# Mutating a nanobody against an archaeal HTH arsR-type protein

Target, an HTH arsR-type domain-containing protein from Archaea: MTGKFDFDTWQAKLIALEIANEVGRAILKSLSQEPKTATQMSKALGIPLPTILFHLSRLEEAGIVVYRKSLGKRLREVKVYSVSSNDIVFSIGGEKNGQE

Starting nanobody, numbered sequentially along the chain: QVQLVESGGGLVQAGGSLRLSCAASGRTSDLVAMGWFRQAPGKEREFVAAILLSDGRTYYADSVKGRFTISRDNAKNTVYLQMNSLKPEDTAVYYCAASEWGGAGVRLEDFYAYWGQGTQVTVSS

Every structure and binding outcome here is a prediction from modeling, and none has been measured.

## 1. L31I

Can L31I be regarded as beneficial for engaging the target?

No, it is predicted to be highly detrimental. The binder's Leu31, in CDR1, only grazes the target's Lys69, yet with isoleucine the model cannot place the nanobody reliably. Branching nearer the backbone might disturb the loop, but so faint a contact does not explain the loss. The starting design remains the incumbent, the best so far.

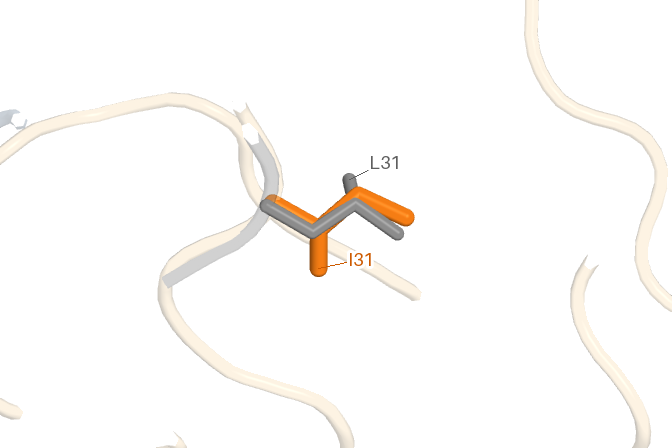
L31I is laid onto the earlier pose, old side chain gray and new one orange, with no target residue (blue in these close-ups) near enough to draw. The close-ups each come from a single predicted structure, whose polar contacts are dashed; the text counts only contacts that most of the models share.

## 2. Y59R and G103H

Would you keep the variant with Y59R and G103H, or drop it?

Drop it; predicted binding suffers. The binder's Tyr59, in CDR2, has no consistent contact, while its Gly103, in CDR3, brushes the target's Glu60, Val65 and Tyr67. The variant has no dependable pose. A histidine ring may crowd the space glycine leaves open, though the new arginine could also be responsible.

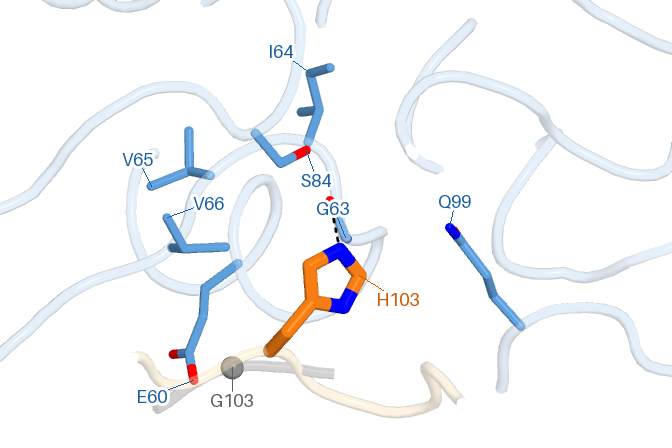
G103H is shown with target residues including Glu60, Gly63, Val65 and Val66.

## 3. V32A, W101M and D110E

Can you tell me whether V32A, W101M and D110E together improve or worsen binding?

They improve it, by prediction, and the variant becomes the incumbent. In CDR1, Val32 rests against the target's Lys69, whereas alanine only skims Tyr67 and Lys69. In CDR3, Trp101 lies across the target's Val66, Tyr67 and Arg68, while methionine leans on Arg68. Asp110 has no lasting contact, but the longer glutamate just reaches the target's Met1 and Thr2. Slimmer side chains may let the loops settle against the target's strand, although no single mutation can be credited.

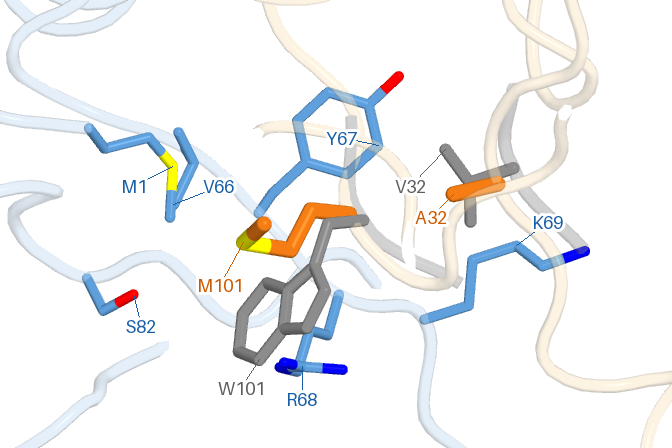
W101M and V32A are shown with target residues including Val66, Tyr67, Arg68 and Lys69.

## 4. S54G and G102N

Rank the variant with S54G and G102N against the incumbent: which binds more strongly?

The incumbent, by a wide predicted margin. Both binder positions hold the target's Tyr67: Ser54 in CDR2 through a hydrogen bond, and Gly102 in CDR3 through a backbone-to-backbone one. The variant finds no convincing pose. Losing the serine hydroxyl and adding bulk beside the strand could each loosen that hold.

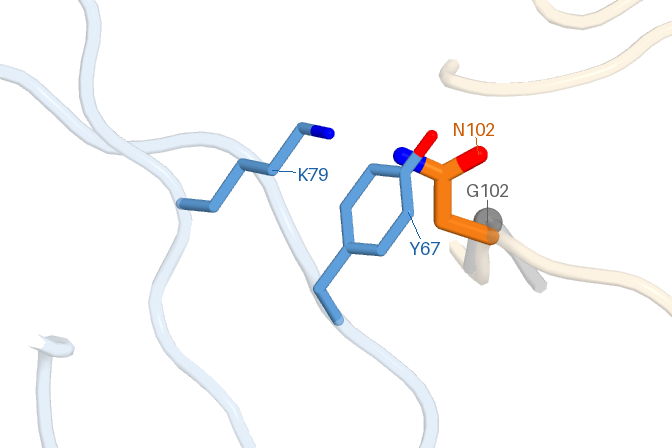
G102N is laid onto the earlier pose, with the target's Tyr67 and Lys79.

## 5. L31Y, L52I and R57K

Could L31Y, L52I and R57K weaken the interaction?

Yes, they are expected to weaken it greatly. In the incumbent, Leu31 makes a backbone hydrogen bond to the target's Lys69. In CDR2, Leu52 grazes the target's Glu60 and Tyr67, and Arg57 forms salt bridges with Glu60 and Glu61 despite the like charge of the target's Lys79 nearby. The variant's placement is uncertain. Lysine keeps the charge but lacks arginine's broad hydrogen-bonding head, one possible cause among three mutations.

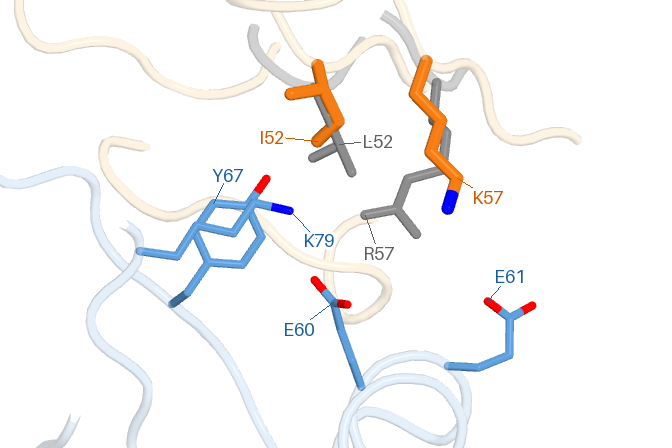
R57K and L52I are shown with the target's Glu60, Glu61, Tyr67 and Lys79.

## 6. A32P, L52E and Y59K

Does the variant with A32P, L52E and Y59K lose or gain affinity relative to the incumbent?

It loses a great deal of predicted affinity. All three binder residues make light contacts: Ala32 with the target's Tyr67 and Lys69, Leu52 with Glu60 and Tyr67, and Tyr59 with Glu61. No reliable pose remains. Glutamate at position 52 may repel the target's Glu60, and proline may constrain CDR1, outweighing any attraction between the new lysine and Glu61.

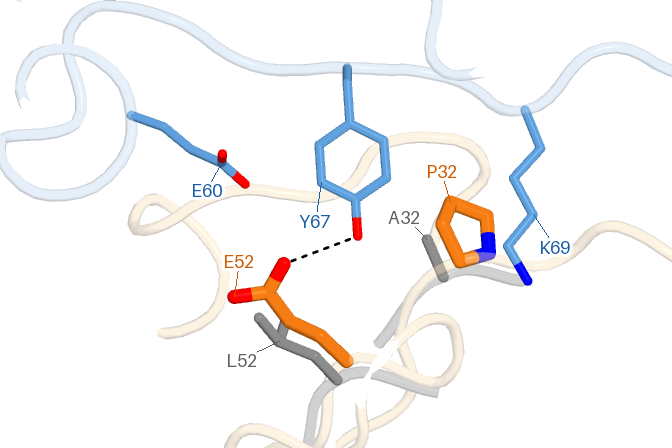
L52E and A32P are shown with the target's Glu60, Tyr67 and Lys69.

## 7. G105R

Can G105R be regarded as beneficial for engaging the target?

Yes, it is predicted to be beneficial, and it carries forward into the new incumbent. Gly105, in CDR3, has no stable contact. Arginine there lies against the target's Met1, Thr2, Phe5 and Gly63 and hydrogen-bonds to the backbone of Thr2 and Lys4. The binder's Glu110 also gains a hydrogen bond to the Thr2 backbone. Arginine's long stem and many hydrogen-bond donors seem well suited to the target's N-terminal loop, where backbone carbonyls are available.

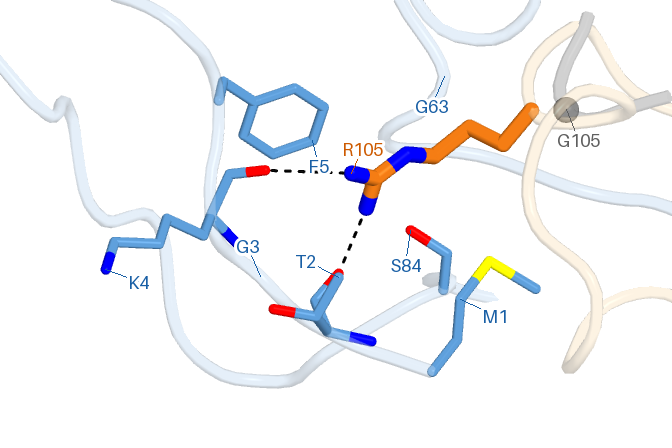
G105R is shown with target residues including Met1, Thr2, Lys4, Phe5 and Gly63.

## 8. G103S and F111I

Would you keep the variant with G103S and F111I, or drop it?

Drop it; modeled binding suffers badly. The binder's Gly103 skims the target's Glu60 and Tyr67, and Phe111, also in CDR3, presses against the target's Met1. The variant cannot be placed with confidence. Isoleucine removes an aromatic face that suits methionine, while even serine may restrict the loop at position 103.

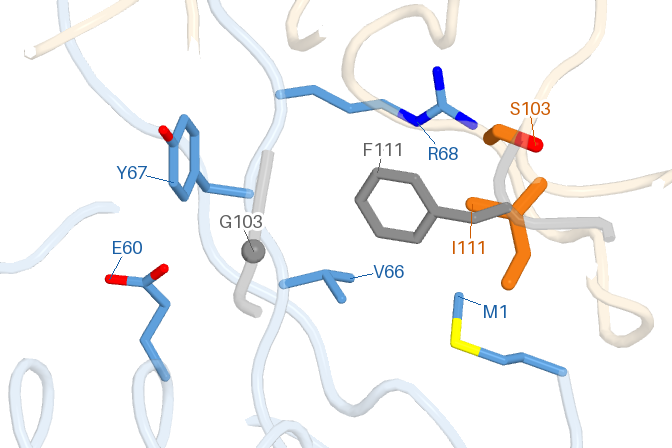
F111I and G103S are laid onto the earlier pose, with target residues including Met1, Glu60 and Tyr67.

## 9. D30H, G102L and G103R

Do D30H, G102L and G103R improve or worsen binding?

They worsen it sharply in the prediction, leaving no trustworthy pose. Histidine removes the negative charge of CDR1's Asp30, which grazes the target's Lys69. The other mutations replace Gly102, bonded to the target's Tyr67 backbone, and Gly103, lightly touching Glu60 and Tyr67. Two large side chains here plausibly hold CDR3 off the strand, whatever attraction arginine has for Glu60.

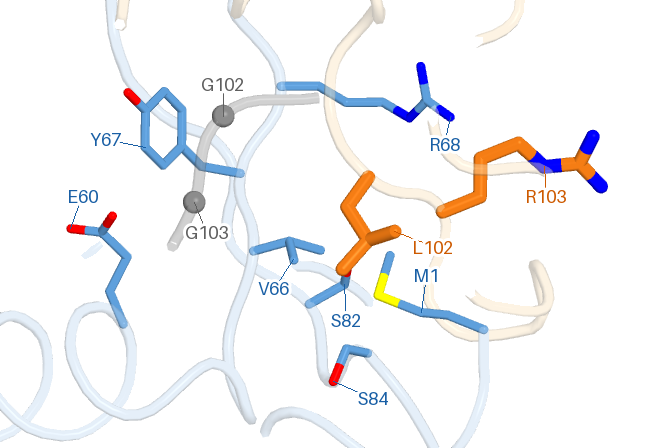
G102L and G103R are laid onto the earlier pose, with target residues including Glu60, Val66, Tyr67 and Arg68.

## 10. L31W, G103I and E110D

Rank the variant with L31W, G103I and E110D against the incumbent: which binds more strongly?

The incumbent is predicted to bind far more strongly, and the variant has no settled pose. Tryptophan enlarges Leu31, whose backbone bonds to the target's Lys69, and isoleucine replaces Gly103 beside the target's Glu60 and Tyr67. The binder's Glu110 rests on the target's Met1 and bonds to the Thr2 backbone. Aspartate, one carbon shorter, may not reach, but its effect cannot be separated from the added bulk elsewhere.

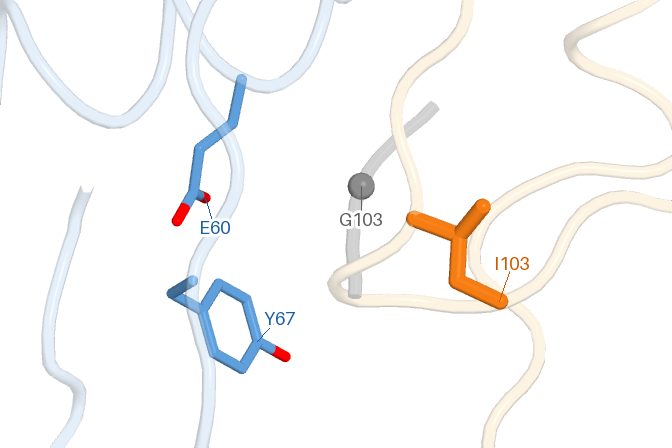
G103I is shown with the target's Glu60 and Tyr67.

## 11. S54A and G103V

Could S54A and G103V weaken the interaction?

Yes, the model expects a severe weakening and offers no firm pose. Alanine lacks the hydroxyl that Ser54 can use to bond with the target's Tyr67. Valine puts a branched, nonpolar group where Gly103 brushes the target's Glu60 and Tyr67. Either could account for the loss.

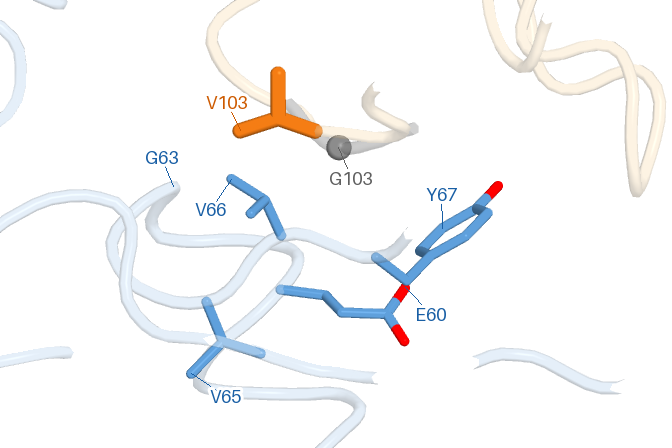
G103V is shown with the target's Glu60, Gly63, Val65, Val66 and Tyr67.

## 12. A32Q and G103N

Does the variant with A32Q and G103N lose or gain affinity relative to the incumbent?

Its predicted affinity falls steeply, even though both positions gain contact. Ala32 only skims the target's Tyr67 and Lys69, whereas glutamine sits against Tyr67. Gly103 grazes the target's Glu60 and Tyr67, whereas asparagine presses on Glu60 and Val66 and hydrogen-bonds to the backbone of Gly63 and Val65.

Elsewhere, the binder's Leu31 loses its bond to Lys69, Leu108 loses contact with Met1, and Glu110 loses its bond to Thr2. The larger side chains appear to shift the nanobody, trading established contacts for local ones.

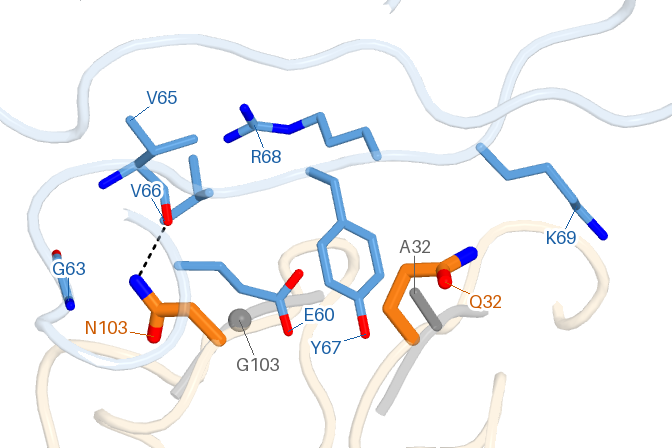
G103N and A32Q are shown with target residues including Glu60, Gly63, Val65, Val66 and Tyr67.

## 13. G103V and L108Y

Can G103V with L108Y be regarded as beneficial for engaging the target?

No, the pair is predicted to be very detrimental, with no credible pose. Valine again replaces Gly103 next to the target's Glu60 and Tyr67. Leu108, in CDR3, nestles against the target's Met1, where the longer, more polar tyrosine may fit poorly. Both losing G103V variants cast suspicion on valine, though neither isolates it.

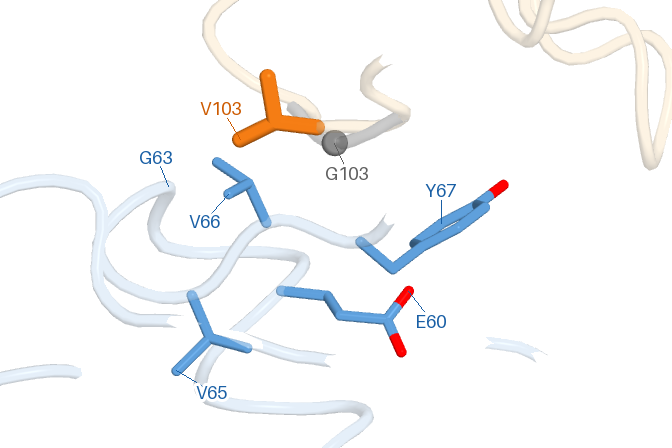
G103V is shown among the target's Glu60, Gly63, Val65, Val66 and Tyr67.

## 14. G102F

Would you keep the G102F variant or drop it?

Drop it; computed binding suffers heavily from this mutation alone. The binder's Gly102 pairs its backbone with that of the target's Tyr67, and with phenylalanine the pose becomes unreliable. Such pairing probably needs glycine's small size or conformational freedom, which also fits the losses in variants carrying asparagine or leucine here.

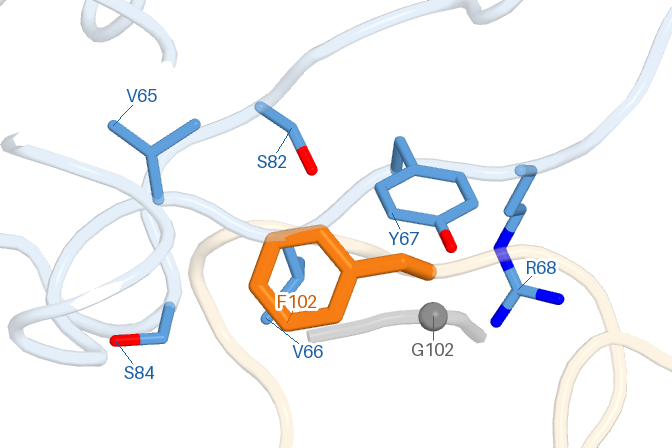
G102F is laid onto the earlier pose, with target residues including Val65, Val66, Tyr67 and Arg68.

## 15. L31I and R107Y

Can you tell me whether L31I and R107Y together improve or worsen binding?

They improve predicted binding, and both enter the new incumbent. Ile31 keeps the backbone hydrogen bond that Leu31 makes to the target's Lys69. At CDR3 position 107, neither arginine nor tyrosine holds a consistent contact, so the contacts do not explain the gain. L31I alone does very poorly in the starting design, which suggests that its effect depends on R107Y or on the mutations adopted in between.

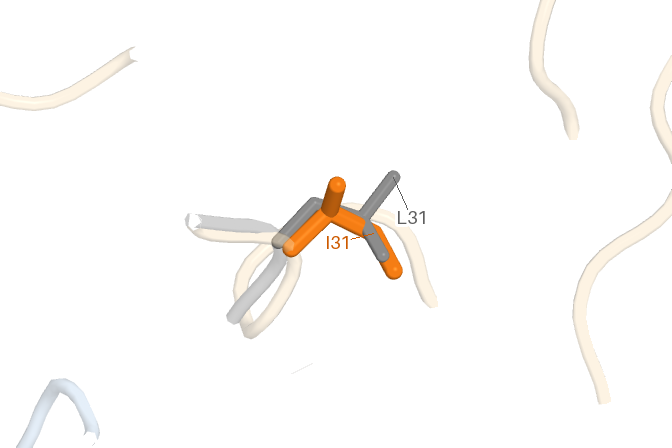
L31I is shown with no target residue close enough to draw.

## 16. L52N, R105Y and F111W

Rank the variant with L52N, R105Y and F111W against the incumbent: which binds more strongly?

The incumbent is far stronger in the model, and the variant lacks a dependable pose. Asparagine makes position 52 polar where leucine brushes the target's Glu60 and Tyr67. Tyrosine is unlikely to reproduce Arg105's bonds to the target's Thr2 and Lys4 backbone while also lying against Phe5 and Gly63. Tryptophan may overfill Phe111's place beside the target's Met1. Their separate effects are unknown.

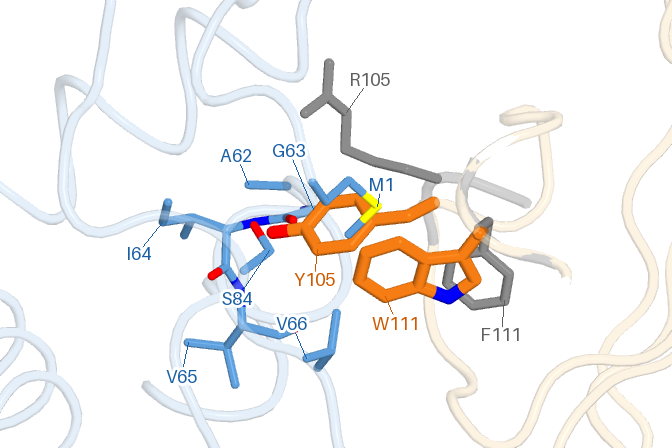
R105Y and F111W are laid onto the earlier pose, with target residues including Met1, Gly63 and Val66.

## What does this target want from a binder?

The best design overall is variant 15, carrying L31I, V32A, W101M, G105R, R107Y and D110E. It is predicted to bind far better than the starting nanobody, with a confidently modeled interface.

Final sequence: QVQLVESGGGLVQAGGSLRLSCAASGRTSDIAAMGWFRQAPGKEREFVAAILLSDGRTYYADSVKGRFTISRDNAKNTVYLQMNSLKPEDTAVYYCAASEMGGARVYLEEFYAYWGQGTQVTVSS

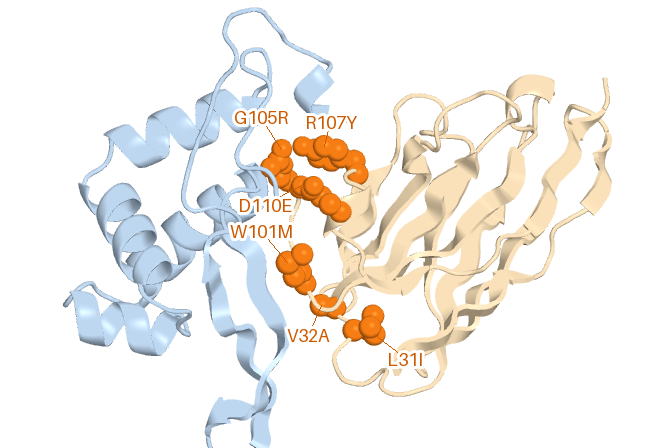
The final complex shows the target in pale blue, the binder in pale orange and the side chains changed from the start as orange spheres.

Along the target's strand from Val66 to Lys69, the predictions favor a close backbone approach. The binder's Gly102 and Ser54 hydrogen-bond to Tyr67, and the backbone of Ile31 bonds to Lys69. The binder's flexible Met101 covers Val66 and Arg68, while its Glu100 forms a salt bridge with Arg68. At the target's acidic helix, the binder's Arg57 pairs with Glu60 and the small Ala104 sits against Glu61.

At the target's N-terminal loop, the predictions favor long polar side chains that reach the backbone: the binder's Arg105 for Thr2 and Lys4, and Glu110 for Thr2. Arg105, the only gain traced to one mutation, also contacts the target's Phe5 and Gly63. The binder's Leu108 and Phe111 supply nonpolar cover for the target's Met1.

The predictions argue against replacing the binder's Gly102 or Gly103. Every variant that does so loses, although only G102F is tested alone. With less certainty, they also favor keeping binder position 32 small, avoiding large aromatics at 31, and retaining Leu52, Ser54 and Arg57.